Engineer: The target is an ABM domain-containing protein from Pseudonocardiaceae: MTTTETGVFRVLLEIDIGDTPPSDFFAAWDRMAATAGRAPGILAQSLNAHTRETGRYFVVSEWDTPEDFRAFSAGEAHEELAKALKALGRTVSMTGMRQVRTSPPADPEERP

The starting antibody Fv, numbered sequentially along each chain, is: VH: EVQLVESGGGLVQPGGSLRLSCAASGFTFSKFQMSWVRQAPGKGPEWVANIDHLVGITHYVDSVKGRFTISRDNAKNSLYLQMNSLRAEDTAVYYCARADPLLYYFDYWGQGTLVTVSS VL: DIQMTQSPSSLSASVGDRVTVTCRASEFIRKRLNWYQQKPGKAPKVLIYAADSLESGVPSRFSGSGSGTDFTLTISSLQPEDFATYYCQQSGPDGSTFGQGTKLEIK

Predicted starting complex, target first:
């Protein structure tokens, strides 16, 4: 059995808030992120803006297992963010990904 | 526009089998959790099974566990329900439903397909 | 298993009336409660999600309230097209449960 596969599970959530000022959306993200940072199995999370389309955002979260994400997605913090998002914009998509390869950066002494 | 079209219903004897299909269009099927919901004559809806969009994990209402299998084919934009060991109480209109990705309420439903289990 | 109990089972009202339907969950579900309208021969259609949020395209005379175990759907001024059966539903990633329904008849 191969041991080269990693178990890190990622969720990519695409959100479009249109012309709505993002401050309410960022506040909702911050509240959810504080709770998600304490969730069992959380490894990382980030909120990312589309580089060319105003109002379009991407949440990337990383989890030990899909079951850990599913448990969080049934919780109160996720519900609060979801309500805020649907009031401010629309969910474009949600996609699950499992890491199968990774390449860490070279040691600092090997880079310019 | 979002469309969900069920097919495969019909009359079947107790103990028999039937396979339902749901053809989806107007959205990226692979990015949504999908459910089967049934409604017996004169009764309210009953959720039957779901299959998630992230890793394909399934859940079933207790009354169908071991007898029904939900599956999806993302390349064909299709959802399926294999129903085995059918019983009279399985008689219902079966709906295909799409779940909101964040809050899991059913935002789109098909027209339904009738399954009648009778001897 | 979470049981959803609606009240009343049926009611009659006149056009223009304010109508209230209730739903009780057998355990604490925060705001994971949705309301659907179903007309004869058609699939249910969502009206309210997350207890109190109005689905896009649904008339503003519909509203929802509640949290925890007790929830209410209100129609502020009943219209002829509101004749239907109304269902509450608790939902999550692992499954859902519907109430038994409230049939609304227009006098």
């Amino acid at each position: 059995m191969t041991t080269t596969e990693t178990g890190v599970f990622r969720v990519l959530l695409e959100i479009d808030i249109g012309d709505t000022p993002p401050s309410d959306f960022f506040a909702a993200w911050d509240r959810m992120a504080a709770t998600a940072g304490r969730a069992p199995g959380i490894l990382a999370q980030s909120l990312n803006a589309h580089t060319r389309e105003t109002g379009r955002y991407f949440v990337v979260s990383e989890w030990d297992t899909p079951e850990d994400f599913r448990a969080f997605s049934a919780g109160e913090a996720h519900e609060e963010l979801a309500k805020a998002l649907k009031a401010l914009g629309r969910t474009v998509s949600m996609t699950g990904m499992r890491q199968v390869r990774t390449s860490p950066p070279a040691d600092p002494e090997e880079r310019p | 526009e979002v469309q969900l079209v069920e097919s495969g219903g019909g009359l079947v004897q107790p103990g028999g089998s039937l396979r339902l299909s749901c053809a989806a269009s107007g959205f990226t099927f692979s990015k949504f959790q999908m459910s089967w919901v049934r409604q017996a004559p004169g009764k309210g809806p009953e959720w039957v099974a779901n299959i998630d969009h992230l890793v394909g994990i399934t859940h079933y209402v207790d009354s169908v566990k071991g007898r029904f299998t939900i599956s999806r084919d993302n390349a064909k934009n299709s959802l399926y329900l294999q129903m085995n060991s059918l019983r009279a109480e399985d008689t219902a209109v079966y709906y295909c439903a799409r779940a909101d990705p964040l809050l899991y309420y059913f935002d789109y439903w098909g027209q339904g397909t009738l399954v009648t289990v009778s001897s | 298993d979470i049981q959803m109990t609606q009240s009343p089972s049926s009611l009659s009202a006149s056009v223009g009336d304010r109508v209230t339907v209730t739903c009780r969950a057998s355990e604490f579900i925060r705001k994971r409660l949705n309301w659907y309208q179903q007309k004869p021969g058609k699939a249910p259609k969502v009206l309210i999600y997350a207890a109190d949020s109005l689905e896009s395209g649904v008339p503003s005379r519909f509203s929802g309230s509640g949290s925890g175990t007790d929830f209410t759907l209100t129609i502020s001024s009943l219209q002829p097209e509101d004749f239907a059966t109304y269902y509450c539903q608790q939902s999550g990633p692992d499954g859902s449960t519907f109430g038994q329904g409230t049939k609304l008849e227009i006098k």

All structures and binding changes here are computed predictions, not measurements.

Does the VL R30Y/A50Y variant show enhanced predicted affinity over the starting design?

Analyst: No, greatly diminished. VL R30 pairs with target E79 and hydrogen-bonds to the A74 backbone, while VL A50 nestles against target K83. The variant has no reliable pose, so lost charge and added bulk both remain suspects.

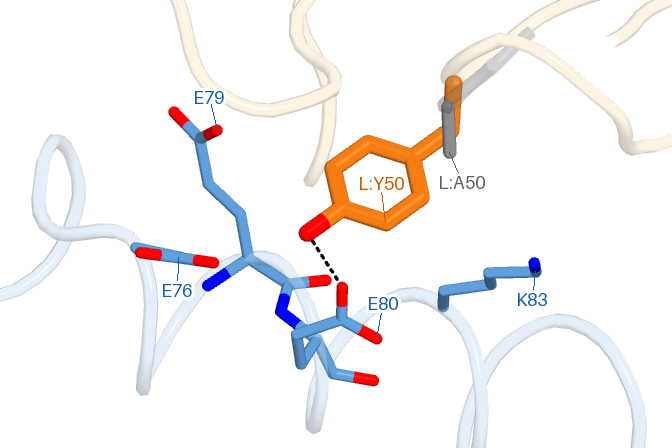
VL A50Y near target E76, E79, E80 and K83, with the old side chain gray, the new one orange and target residues blue. Only one of the repeated predictions is pictured each time, with dashes for its possible hydrogen bonds; a bond that most other predictions lack is treated as absent in the text.

Engineer: Is predicted binding preserved in the VH Y105R variant?

Analyst: No, it's sharply reduced. This CDR-H3 tyrosine rests on target K86 and hydrogen-bonds to it. Arginine might be unwelcome near that lysine in this design, but without a dependable pose that is a guess.

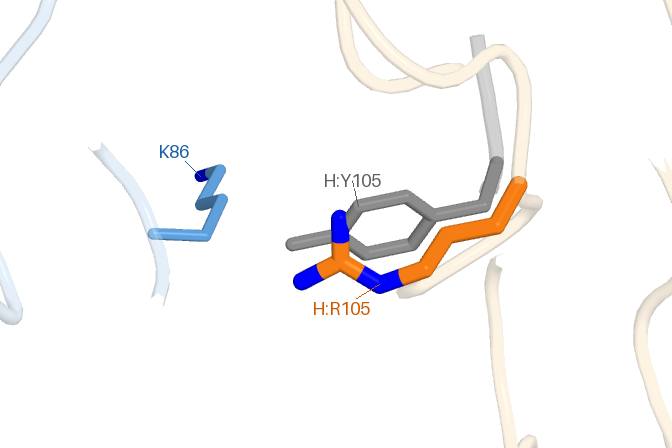
VH Y105R with target K86.

Engineer: Should VL A50K be considered a gain-of-binding variant?

Analyst: No, it loses predicted binding. The CDR-L2 lysine gains a salt bridge to target E80, but the backbone hydrogen bond to K83 disappears. A small residue probably fits better against this helix.

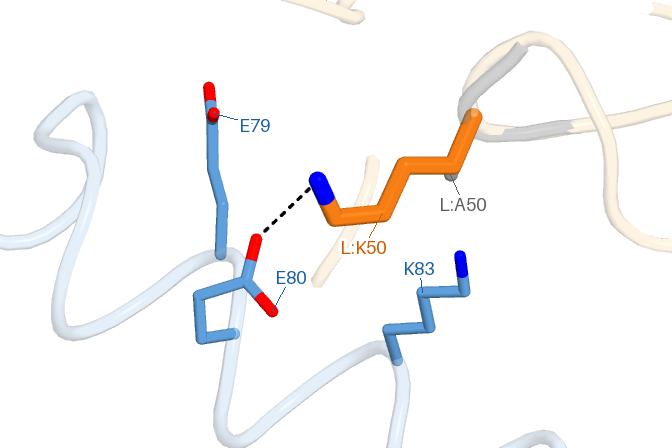
VL A50K with target E79, E80 and K83.

Engineer: True or false: VH L54M/Y105E is predicted to bind less tightly than the incumbent, our best design so far.

Analyst: False; it's roughly equal. Methionine covers the same target patch as leucine, including F9, F69 and M94. Glutamate trades tyrosine's contacts with target K86 for a salt bridge. The starting design stays.

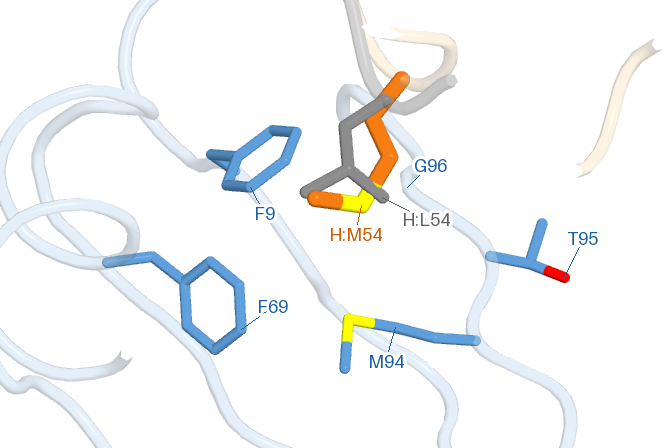
VH L54M with target F9, F69, M94, T95 and G96.

Engineer: Does VH H53N/I57L enhance predicted affinity?

Analyst: No, it's comparable, so neither edit is kept. In CDR-H2, asparagine replaces histidine's packing on target M94 with a hydrogen bond to its backbone. Leucine leans on target R70 just as isoleucine does.

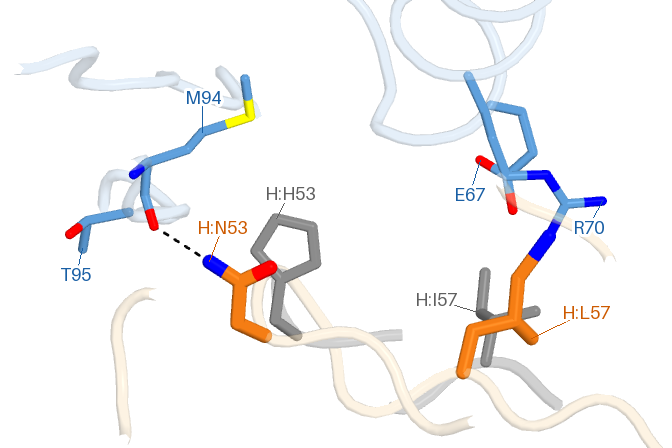
VH H53N/I57L with target E67, R70, M94 and T95.

Engineer: Does the model preserve binding with VL K31S/Y49Q?

Analyst: Preserved and improved. VL K31 sits close to target K83, positive beside positive; serine removes that charge and makes a backbone hydrogen bond with E79. Framework Q49 packs on target K86 as tyrosine does. Relieved repulsion is plausible, though the edits aren't separated. Both enter the new incumbent.

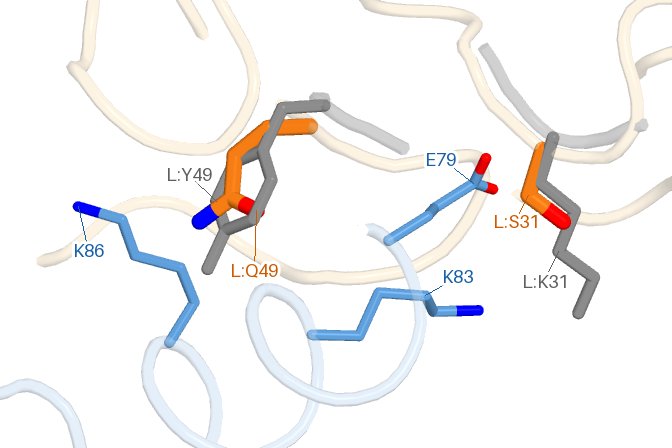
VL K31S/Y49Q with target E79, K83 and K86.

Engineer: Should we expect VH L102I to gain binding?

Analyst: No, it's predicted to lose binding. This CDR-H3 leucine reaches target L13, H78, A82, L85 and V92. Isoleucine drops L13 and L85. It is equally hydrophobic but branches nearer the backbone, which probably limits its reach into the pocket.

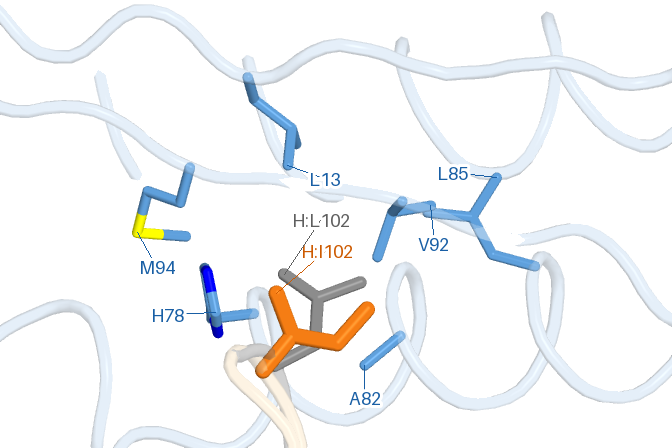
VH L102I with target L13, H78, A82, L85, V92 and M94.

Engineer: True or false: VH F32L with VL R32N binds less tightly in the model.

Analyst: True. VH F32 only grazes target V92, and leucine makes no lasting contact. In VL, asparagine exchanges arginine's packing on target E79 for a backbone hydrogen bond. Losing a positive charge beside that glutamate may hurt, but either edit could be responsible.

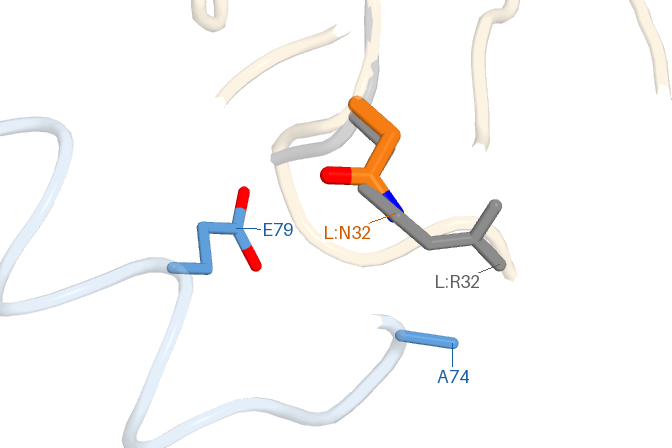
VL R32N with target A74 and E79.

Engineer: Does VH I57T/Y105F show enhanced predicted affinity?

Analyst: Yes, enhanced. VH I57 now only brushes target R70, whereas threonine packs against it and hydrogen-bonds to it. Phenylalanine gives up tyrosine's hold on target K86, while neighboring VH L102, L103 and Y104 gain contacts with target L81, E79 and S73. The hydroxyl at 57 may help, but the credit is shared, and both edits carry forward.

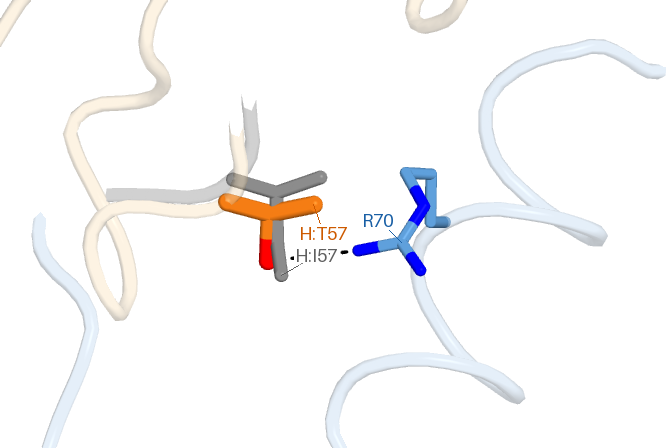
VH I57T with target R70.

Engineer: Is predicted binding preserved with VH T57I and VL R32E?

Analyst: No, it's greatly reduced. In this incumbent, VL R32 forms a salt bridge with target E79 and hydrogen-bonds to the backbone of S73, A74 and G75. Glutamate loses that network and puts negative charge beside E79, a likely penalty. The VH reversion also removes the hydrogen bond to target R70.

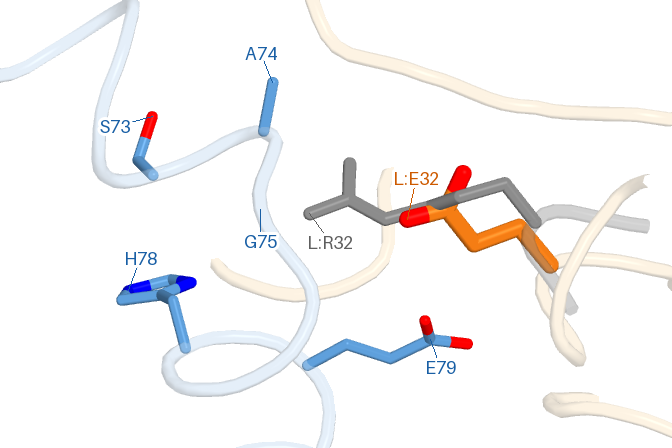
VL R32E with target S73, A74, G75, H78 and E79.

Engineer: Should VH D52K with VL R32K count as a gain of binding?

Analyst: No, the predicted loss is large. VH D52 pairs with target R70, so lysine could turn attraction into repulsion. VL K32 keeps the charge but lacks arginine's branched hydrogen-bonding group. No trustworthy pose emerges to test either idea.

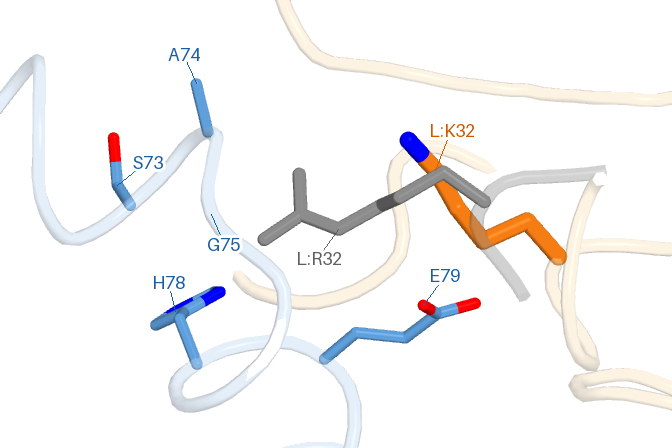
VL R32K with target S73, A74, G75, H78 and E79.

Engineer: True or false: VH L54W with VL R32K is expected to bind less tightly.

Analyst: True. Tryptophan adds target R70 and G96 to leucine's contacts, but VH K31, H53 and P101 lose packing along target V92 to M94. VL K32 barely reaches target A74 and E79, losing arginine's network. Charge alone seems insufficient there, though tryptophan's bulk may also cost something.

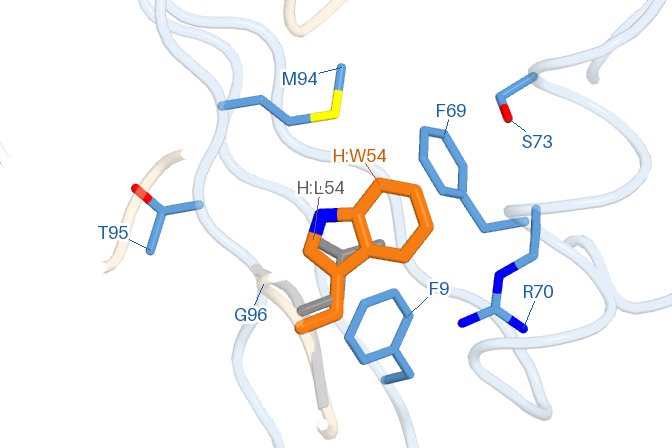
VH L54W with target F9, F69, R70, S73, M94, T95 and G96.

Engineer: Does VH P101N enhance predicted affinity over the incumbent?

Analyst: No, it's diminished. Proline lies against target V92 and M94. Asparagine keeps M94 and hydrogen-bonds to the V92 backbone, but adjacent VH L102 loses target L13 and H78. Proline's rigidity may hold that leucine in its pocket.

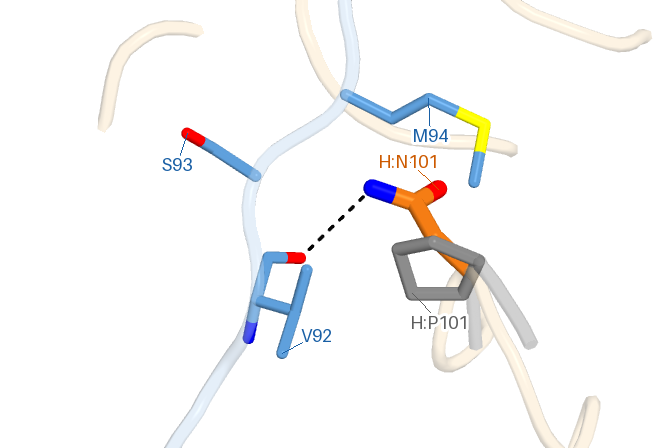
VH P101N with target V92, S93 and M94.

Engineer: Is binding expected to survive VH L102I/L103Y?

Analyst: No, it's heavily reduced. The incumbent's L102 fills the pocket while L103 rests on target E79 and A82. Isoleucine is already unfavorable alone, and tyrosine may add crowding, but the pose is too uncertain to tell.

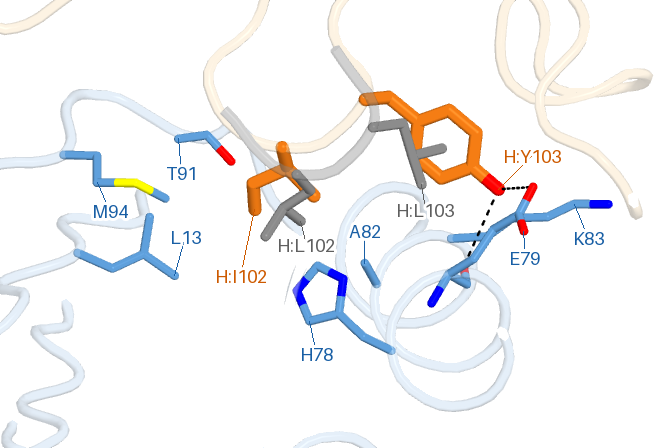
VH L102I/L103Y with target L13, H78, E79, A82, K83, T91 and M94.

Engineer: Is VH K31P with VL S56D a gain-of-binding variant?

Analyst: No, it loses predicted binding. Proline keeps the CDR-H1 packing on target S93 and M94 but cannot replace lysine's salt bridge to E14. VL S56 just skims target K86, and aspartate finds no steady partner. The lost bridge is a plausible cause, though untested alone.

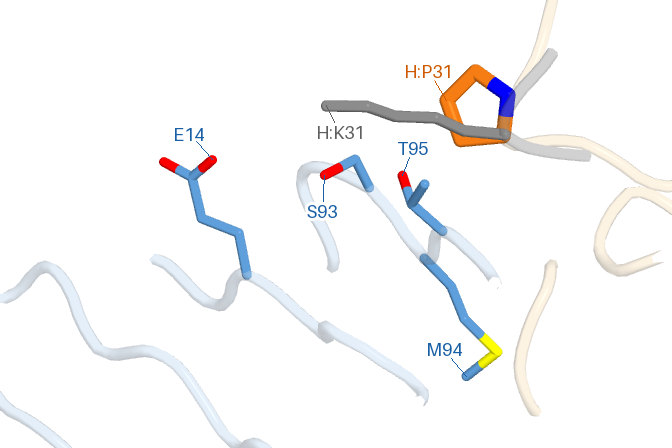
VH K31P with target E14, S93, M94 and T95.

Engineer: True or false: VH L102Y with VL S31G is predicted to bind less tightly.

Analyst: True, much less tightly. Tyrosine adds target L85 and M94 but loses L81, while VH P101 comes off target M94 and VH Y104 off S73. VL position 31 hardly meets target E79 either way. The ring may be too large for the pocket, although glycine could also loosen CDR-L1.

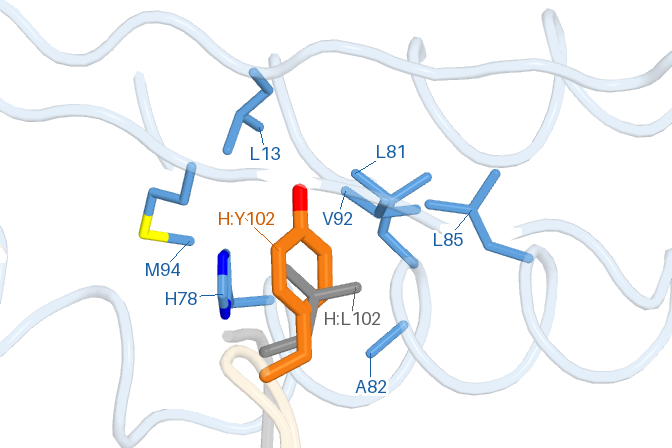
VH L102Y with target L13, H78, L81, A82, L85, V92 and M94.

Engineer: Does VH F32L with VL R30K show enhanced predicted affinity?

Analyst: No, it's markedly diminished. VL K30 pairs with target E80 instead of E79 and loses arginine's hydrogen bond to the A74 backbone. VH L32 loses phenylalanine's packing on target S93. Arginine's geometry probably matters, but F32L appears in both losing variants that test it, so the blame stays open.

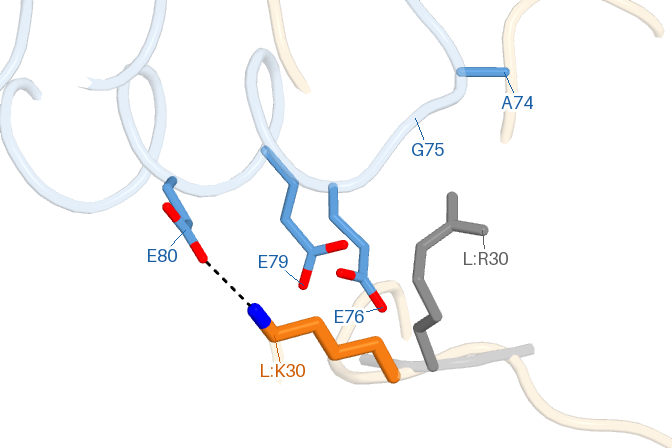
VL R30K with target A74, G75, E76, E79 and E80.

Engineer: Is predicted binding preserved in VH F105R?

Analyst: Preserved and improved, so it becomes the incumbent. Phenylalanine has no stable target contact, and arginine sits near the like-charged target R90. Elsewhere, VH K31 gains a backbone-to-backbone hydrogen bond with target M94, while VH D52 loses its bridge to R70. These contacts don't readily explain the gain. The same arginine fares very badly in the starting design, so its effect apparently depends on the intervening edits.

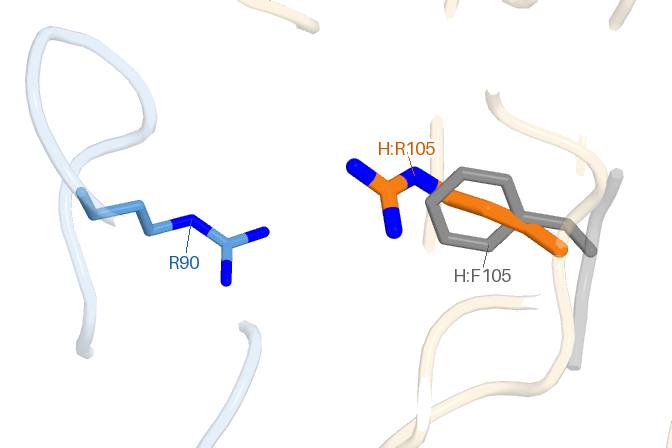
VH F105R with target R90.

Engineer: Which design is best overall?

Analyst: This one, carrying VH I57T/Y105R and VL K31S/Y49Q. It has a confidently modelled interface and is predicted to bind far better than the start: VH: EVQLVESGGGLVQPGGSLRLSCAASGFTFSKFQMSWVRQAPGKGPEWVANIDHLVGTTHYVDSVKGRFTISRDNAKNSLYLQMNSLRAEDTAVYYCARADPLLYRFDYWGQGTLVTVSS VL: DIQMTQSPSSLSASVGDRVTVTCRASEFIRSRLNWYQQKPGKAPKVLIQAADSLESGVPSRFSGSGSGTDFTLTISSLQPEDFATYYCQQSGPDGSTFGQGTKLEIK

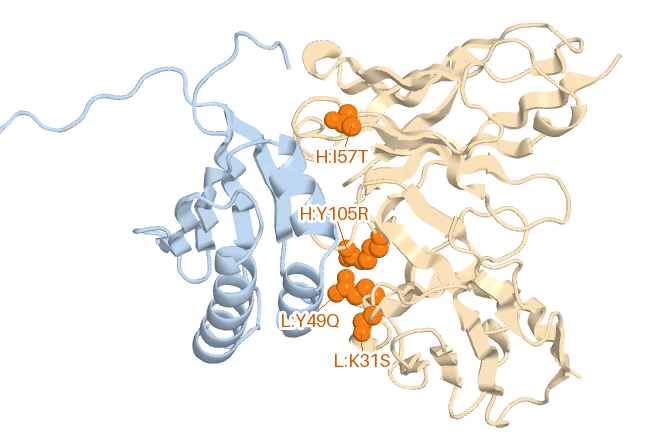
The final complex, with the target pale blue, the binder pale orange and side chains that differ from the start as orange spheres.

Engineer: What does this target want from a binder?

Analyst: The predictions favor leucine at VH 102, in the pocket formed by target L13, H78, L81, A82 and V92, with proline before it. VH 54 suits leucine or methionine against target F9, F69 and M94. Arginines at VL 30 and 32 are favored for engaging both target E79 and the backbone around A74, and lysine at VH 31 for pairing with target E14.

Near target K83, the models prefer small, uncharged residues at VL 31 and 50, alongside the salt bridge from VL D52. Target R70 draws polar partners, finally VH H59 and VL D94. Several of these preferences rest on paired edits, and VH 105 depends on its background.

The predictions argue against isoleucine or tyrosine at VH 102, lysine in place of the CDR-L1 arginines, negative charge beside target E79, and adding a polar contact at the expense of the pocket's packing.